The target is a MarR family DNA-binding transcriptional regulator from Micrococcales.

Target sequence: MGQEVLDEVTGYLLKRVHAALRAEMEAVLRPLGLTVAQYACLEVLDRADAVTSAQLAREAFISRQSMTVLLSGMESRGWVEVVRGKGRARPYRITATGRAALDPGRAAVTDVEGRMVGALDSGQRRDLHELLGQCLHGLTVSGS

Starting binder: PNIDAKQFDDLLDALIDNGVDFDDEAQILKGVYDYVKKNMPGATEEQVKEAFKEFLKQYKEALQ

The predicted pose of the binder on its target:
Amino acid sequence: MGQEVLDEVTGYLLKRVHAALRAEMEAVLRPLGLTVAQYACLEVLDRADAVTSAQLAREAFISRQSMTVLLSGMESRGWVEVVRGKGRARPYRITATGRAALDPGRAAVTDVEGRMVGALDSGQRRDLHELLGQCLHGLTVSGS
Amino acid sequence: PNIDAKQFDDLLDALIDNGVDFDDEAQILKGVYDYVKKNMPGATEEQVKEAFKEFLKQYKEALQ
Repeated sequence: MGQEVLDEVTGYLLKRVHAALRAEMEAVLRPLGLTVAQYACLEVLDRADAVTSAQLAREAFISRQSMTVLLSGMESRGWVEVVRGKGRARPYRITATGRAALDPGRAAVTDVEGRMVGALDSGQRRDLHELLGQCLHGLTVSGS
Repeated sequence: PNIDAKQFDDLLDALIDNGVDFDDEAQILKGVYDYVKKNMPGATEEQVKEAFKEFLKQYKEALQ
């Protein structure tokens, strides 16, 4: 296989960047007792007042079944809780214990992000973010 | 082999990252196999099968 041909395909490079990013996130989150999916879920919940499992699944790009399983485990650890009295919606929120788990994870992930984009200036970082968003949009609208 | 809560979380995370269709047990089995062989390369086929059965049991219980 011609590695030079694969290196010219944007999608292949994106796959490699994703794999490297995930490996780094796993490495910094593992000693903190967090998986990448758990960290992502806690981040979404920390930024919102209350979020249903369906909303969480959409925000984290995780299937609804997997999000239900993920939330069950995090609820068992006391990291998240169902907000009672909200009818059938059953939204979740992060607890103080969950925030205590999240805070060191956030610091570690921020450091990984900084290393990933460390050679880029602020304009390049903004452009990268916007361009990745455009690529995602192209794959998630009708016909993707 | 028994799967403790940490091992379950790690396995779930890997399967989610790989985009496994959790309605497809063959995809789950392949994901478990790949994970176990990567992290415990000496694991026997029997150990992989037991990890798969235990993961699936815990996964389905959590869906209740």

All structures and effects on binding described here are computed predictions, not measurements.

Asp10Val/Asp13Arg is predicted to make the binder far less potent than the starting design, and no reliable pose emerges. On the binder's first helix, Asp10 only grazes target Thr35, but Asp13 forms a salt bridge with target Arg22 and a hydrogen bond to the Ala37 backbone. Arginine at 13 would plausibly turn that attraction into repulsion.

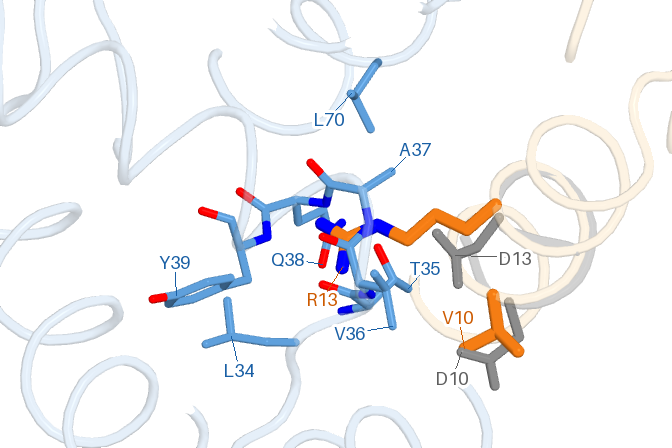
Asp10Val/Asp13Arg laid onto the earlier pose near target Thr35, Ala37 and Gln38, with old side chains gray, new ones orange and target residues blue. In every panel, a dashed line is a polar contact in that particular model; the description keeps to bonds found in a majority of the models.

Lys6Arg/Asp10Glu renders the modelled binder stickier, and this candidate becomes the best design so far. Both first-helix positions previously just brushed the target. Now Arg6 lies against target Arg30 and hydrogen bonds to its backbone despite their like charges, while the longer Glu10 reaches it for a salt bridge. Either mutation could be responsible.

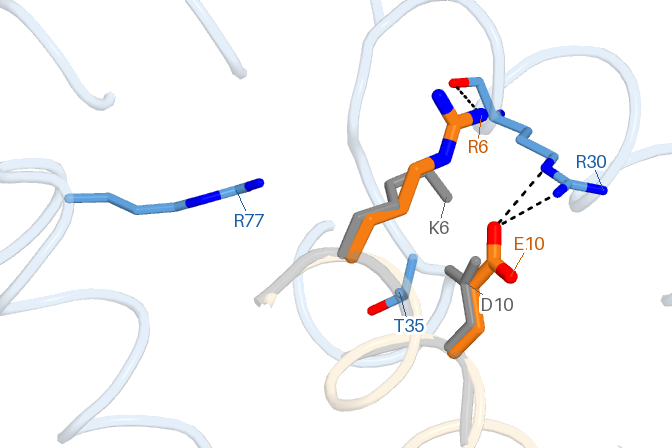
Lys6Arg/Asp10Glu beside target Arg30, Thr35 and Arg77.

With Arg6Glu/Tyr59Thr, predicted engagement fades relative to the best design so far. An acid might seem a good match for target Arg30, yet Glu6 makes no lasting contact, giving up arginine's packing and hydrogen bond. On the third helix, Thr59 still rests against target Val69, as tyrosine did.

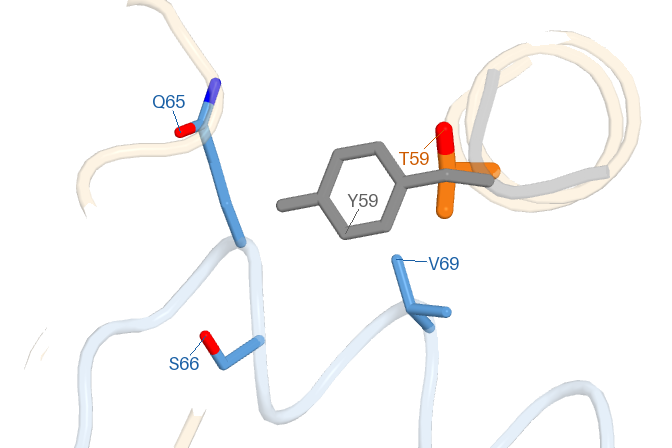
Tyr59Thr beside target Gln65, Ser66 and Val69.

For Asp17Glu/Asp34Lys, computed binding improves, and both mutations are carried forward. Glu17, on the first helix, keeps aspartate's hydrogen bond to target His18 and its salt bridge and packing with Arg22. Position 34, on the second helix, has no stable target contact before or after, so the contacts leave the gain unexplained.

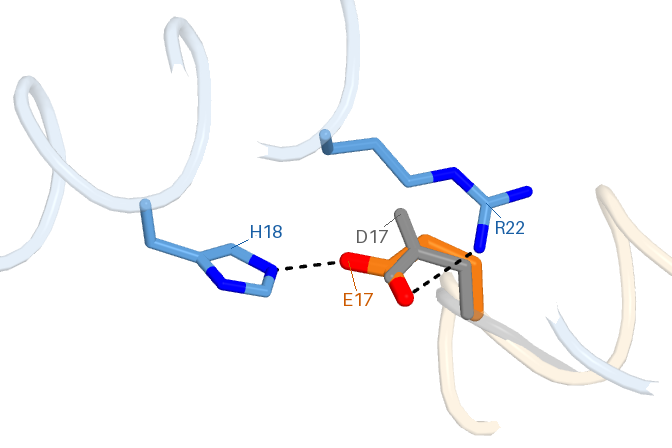
Asp17Glu beside target His18 and Arg22.

Set against the best design so far, Ala62Ser/Leu63Gln is predicted to bind worse. Both original third-helix residues lean on target Val69, and Leu63 also touches Gln65 and Thr68. The replacements hydrogen bond to target Ser72 and the Val69 backbone, but only Gln63 still packs on Val69. Binder Phe22 gains contact with target Gln65, while binder Phe8 loses Val69 and Leu12 loses Leu70. Polar bonds seem a poor trade for this nonpolar cover.

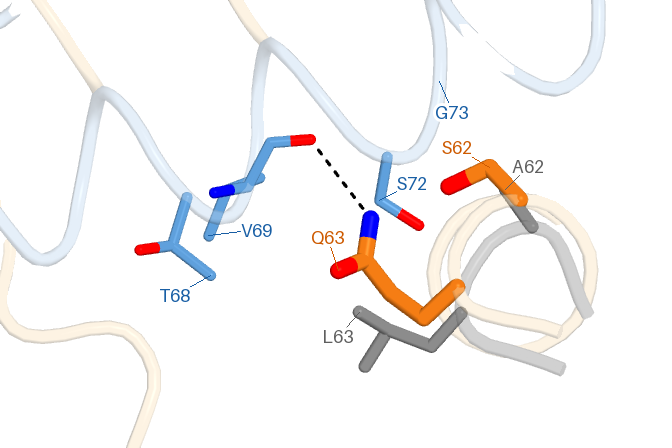
Ala62Ser/Leu63Gln near target Thr68, Val69 and Ser72, with the old binder laid onto the new pose.

Asp9Tyr/Asp13Glu may, by prediction, leave the binder far less potent. Asp9, on the first helix, hydrogen bonds to target Gln38 and pairs with Arg77, whereas tyrosine lies against Val69, Leu70 and Gly73 instead. Glu13 bonds to target Thr35 and the Val36 and Ala37 backbone, but no longer to Arg22. The new contacts apparently cannot replace two salt bridges.

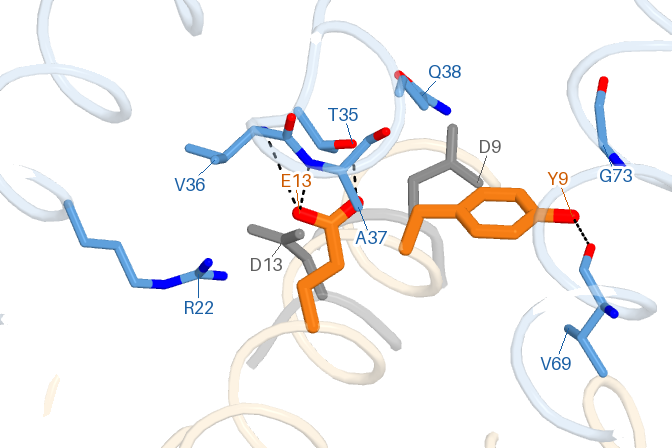
Asp9Tyr/Asp13Glu among target Arg22, Thr35, Ala37, Gln38 and Val69.

In the model, Glu17Ile/Tyr59His renders the binder much less sticky. Ile17 still touches target Arg22, but its hydrocarbon side chain can form neither the salt bridge nor the hydrogen bond to His18. His59 preserves tyrosine's contact with target Val69, making position 17 the likelier cause.

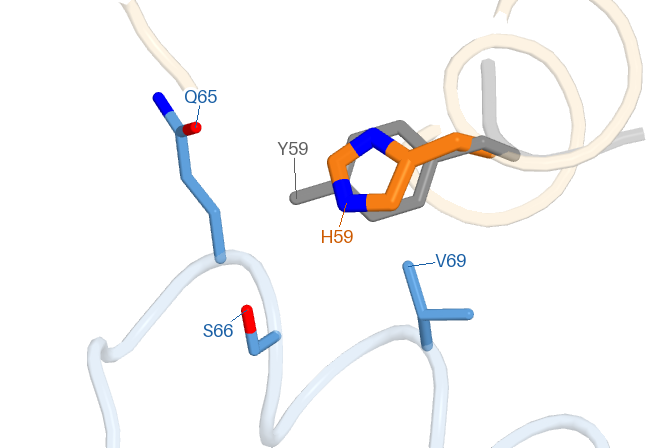
Tyr59His beside target Gln65, Ser66 and Val69.

The Phe8Ile/Ala14Phe candidate's engagement is expected to weaken. On the first helix, the smaller Ile8 loses phenylalanine's contact with target Val69, and Phe14 finds no steady partner where alanine skimmed Arg22. Binder Asp21 and Phe22 pick up target Gln65, but binder Leu63 lets go of Gln65, Thr68 and Val69, suggesting that the nonpolar cluster has loosened.

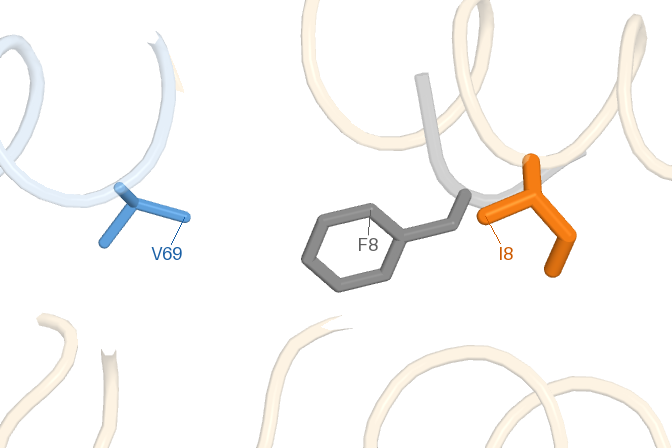
Phe8Ile beside target Val69.

With Leu12Tyr/Ala62Trp, predicted binding suffers badly, and the model finds no dependable pose. Binder Leu12, on the first helix, fits against target Val69 and Leu70, and binder Ala62 also meets Val69. Two large rings probably overfill this space.

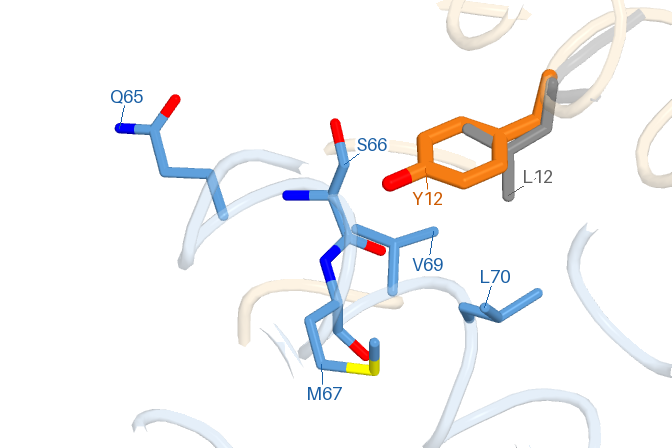
Leu12Tyr laid onto the earlier pose near target Ser66, Val69 and Leu70.

Compared with the best design so far, Asp13Phe/Ile16Phe is computed to be far worse, with no trustworthy pose. Phenylalanine at 13 cannot pair with target Arg22 or hydrogen bond to Ala37. One helical turn along, binder Ile16 sits against target Ile62 and Ser66, where a ring may be too bulky.

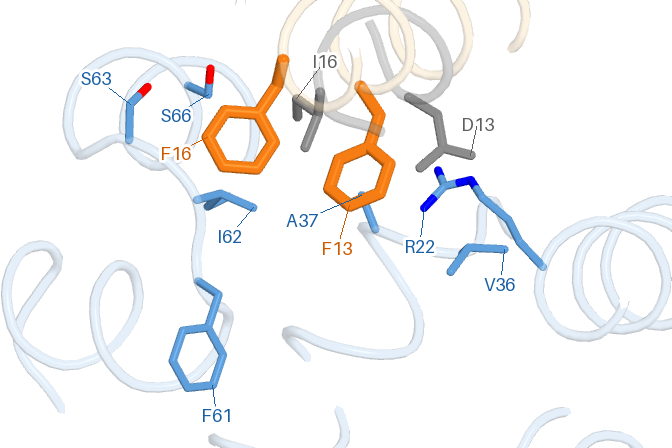
Asp13Phe/Ile16Phe near target Arg22, Ala37, Ile62 and Ser66.

Glu10Val/Asp13Glu is predicted to cut potency sharply. Val10 forfeits the salt bridge to target Arg30 and merely brushes Thr35. Glu13 keeps the Arg22 bridge this time and adds hydrogen bonds to target Thr35 and the Val36 backbone, but binder Glu17 loses its bond to His18. The extra length at 13 may shift the helix.

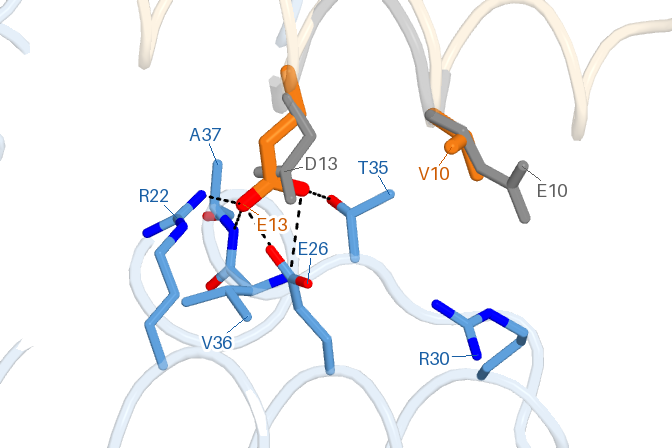
Glu10Val/Asp13Glu among target Arg22, Arg30, Thr35, Val36 and Ala37.

Glu10Val/Phe22Leu renders the modelled binder less sticky. The bridge to target Arg30 disappears again, although Leu22, in a binder loop, settles against target Ser66, which phenylalanine hardly reached, and binder Tyr59 gains a hydrogen bond to Gln65. The decline is milder than when Val10 accompanies Glu13, hinting that Glu13 carries a cost of its own.

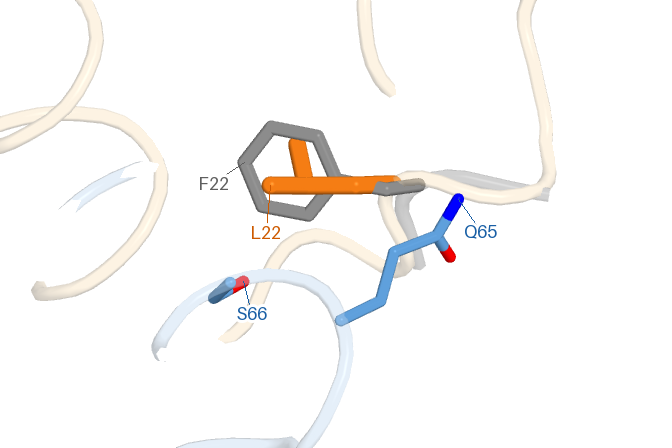
Phe22Leu beside target Gln65 and Ser66.

The Asp9Leu/Glu17His candidate's predicted engagement falls steeply, with no convincing pose. The mutations remove the acids that pair with target Arg77 and Arg22 and hydrogen bond to Gln38 and His18. Neither leucine nor histidine supplies the negative charge that these arginines appear to need.

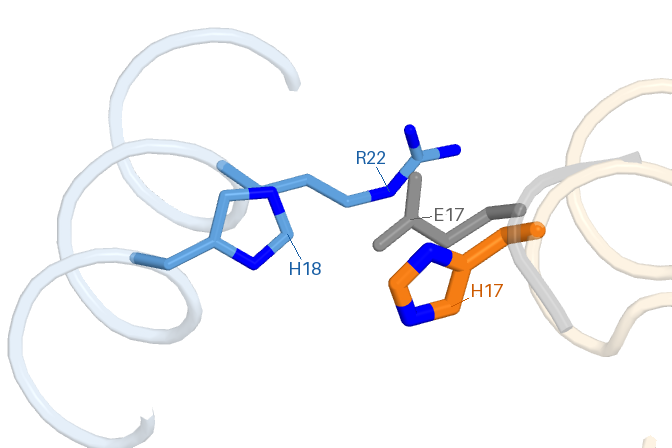
Glu17His beside target His18 and Arg22.

For Glu10Leu/Asp13Glu, computed binding suffers greatly. Leu10, like valine, only skims target Thr35 and cannot pair with Arg30. Glu13 retains the Arg22 bridge and adds a bond to the Val36 backbone, but binder Leu12 slips off target Val69. All three candidates carrying Glu13 fare much worse, though none tests it alone.

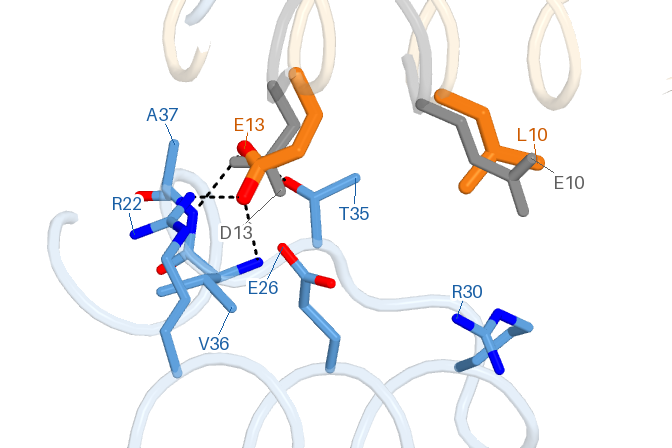
Glu10Leu/Asp13Glu among target Arg22, Arg30, Thr35, Val36 and Ala37.

Relative to the best design so far, Ile16Glu/Leu63Gln is predicted to be far worse, and no credible pose is found. Glu16 puts a charge where isoleucine meets target Ile62 and Ser66, and Gln63 makes a partner of target Val69 polar. Burying such groups is likely costly.

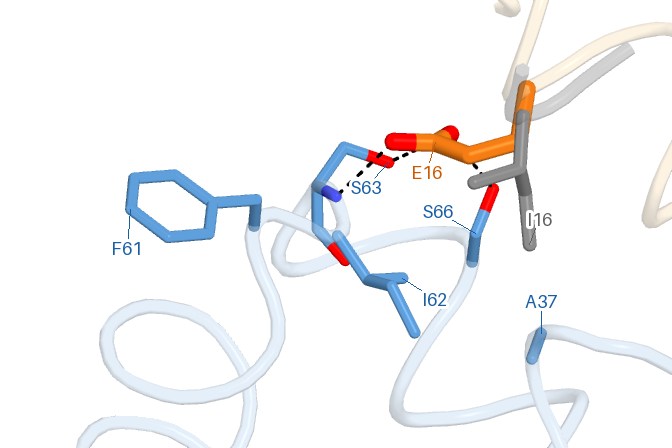
Ile16Glu near target Ala37, Phe61, Ile62 and Ser66.

Val32Thr/Tyr59Met is predicted to make the binder more potent, and both mutations are kept. Position 32, on the second helix, has no steady target contact in either form. Met59 touches target Val69 more lightly than tyrosine did, while binder Phe22 now rests on Ser66 and Val69. Flexible methionine may make room for that ring, though neither mutation is tested alone.

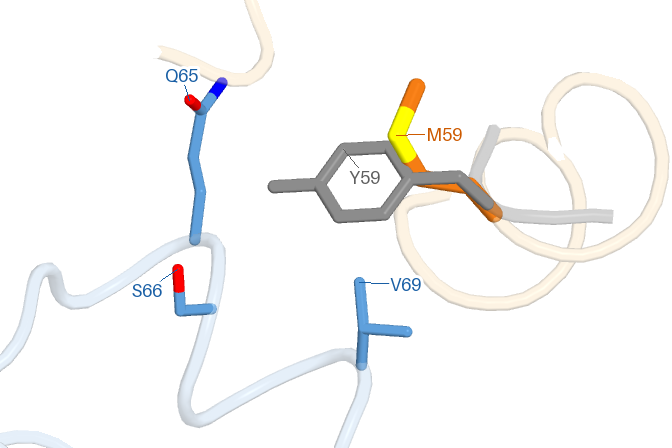
Tyr59Met beside target Gln65, Ser66 and Val69.

This candidate is the best overall, combining Lys6Arg/Asp10Glu/Asp17Glu/Val32Thr/Asp34Lys/Tyr59Met. It has a confidently modelled interface and is predicted to bind far better than the starting design.

Final binder: PNIDARQFDELLDALIENGVDFDDEAQILKGTYKYVKKNMPGATEEQVKEAFKEFLKQMKEALQ

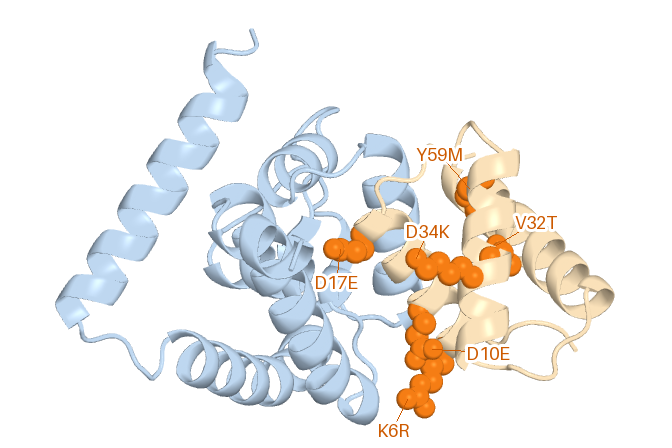
The final complex, with the target pale blue, the binder pale orange and side chains that differ from the start as orange spheres.

The predictions favor a binder whose first helix presents a row of acids to the target's arginines: Asp9 for Arg77 and Gln38, Glu10 for Arg30, Asp13 for Arg22 and the Ala37 backbone, and Glu17 for Arg22 and His18. Length seems to matter, with glutamate providing reach at 10 and the shorter aspartate preferred at 13. Binder Arg6 adds a hydrogen bond to the backbone of target Arg30.

They also favor closely fitted nonpolar side chains. Binder Phe8, Leu12, Phe22, Ala62 and Leu63 surround target Val69, binder Ile16 covers target Ile62 and Ser66, and methionine is accommodated at 59. At the edge, binder Asp23 hydrogen bonds to target Gln65.

Because the mutations come in pairs, these preferences remain inferences. The predictions argue against removing the interface acids, placing large rings at binder positions 12, 16 or 62, and putting polar groups at 16, 62 or 63, even when the replacement offers new hydrogen bonds.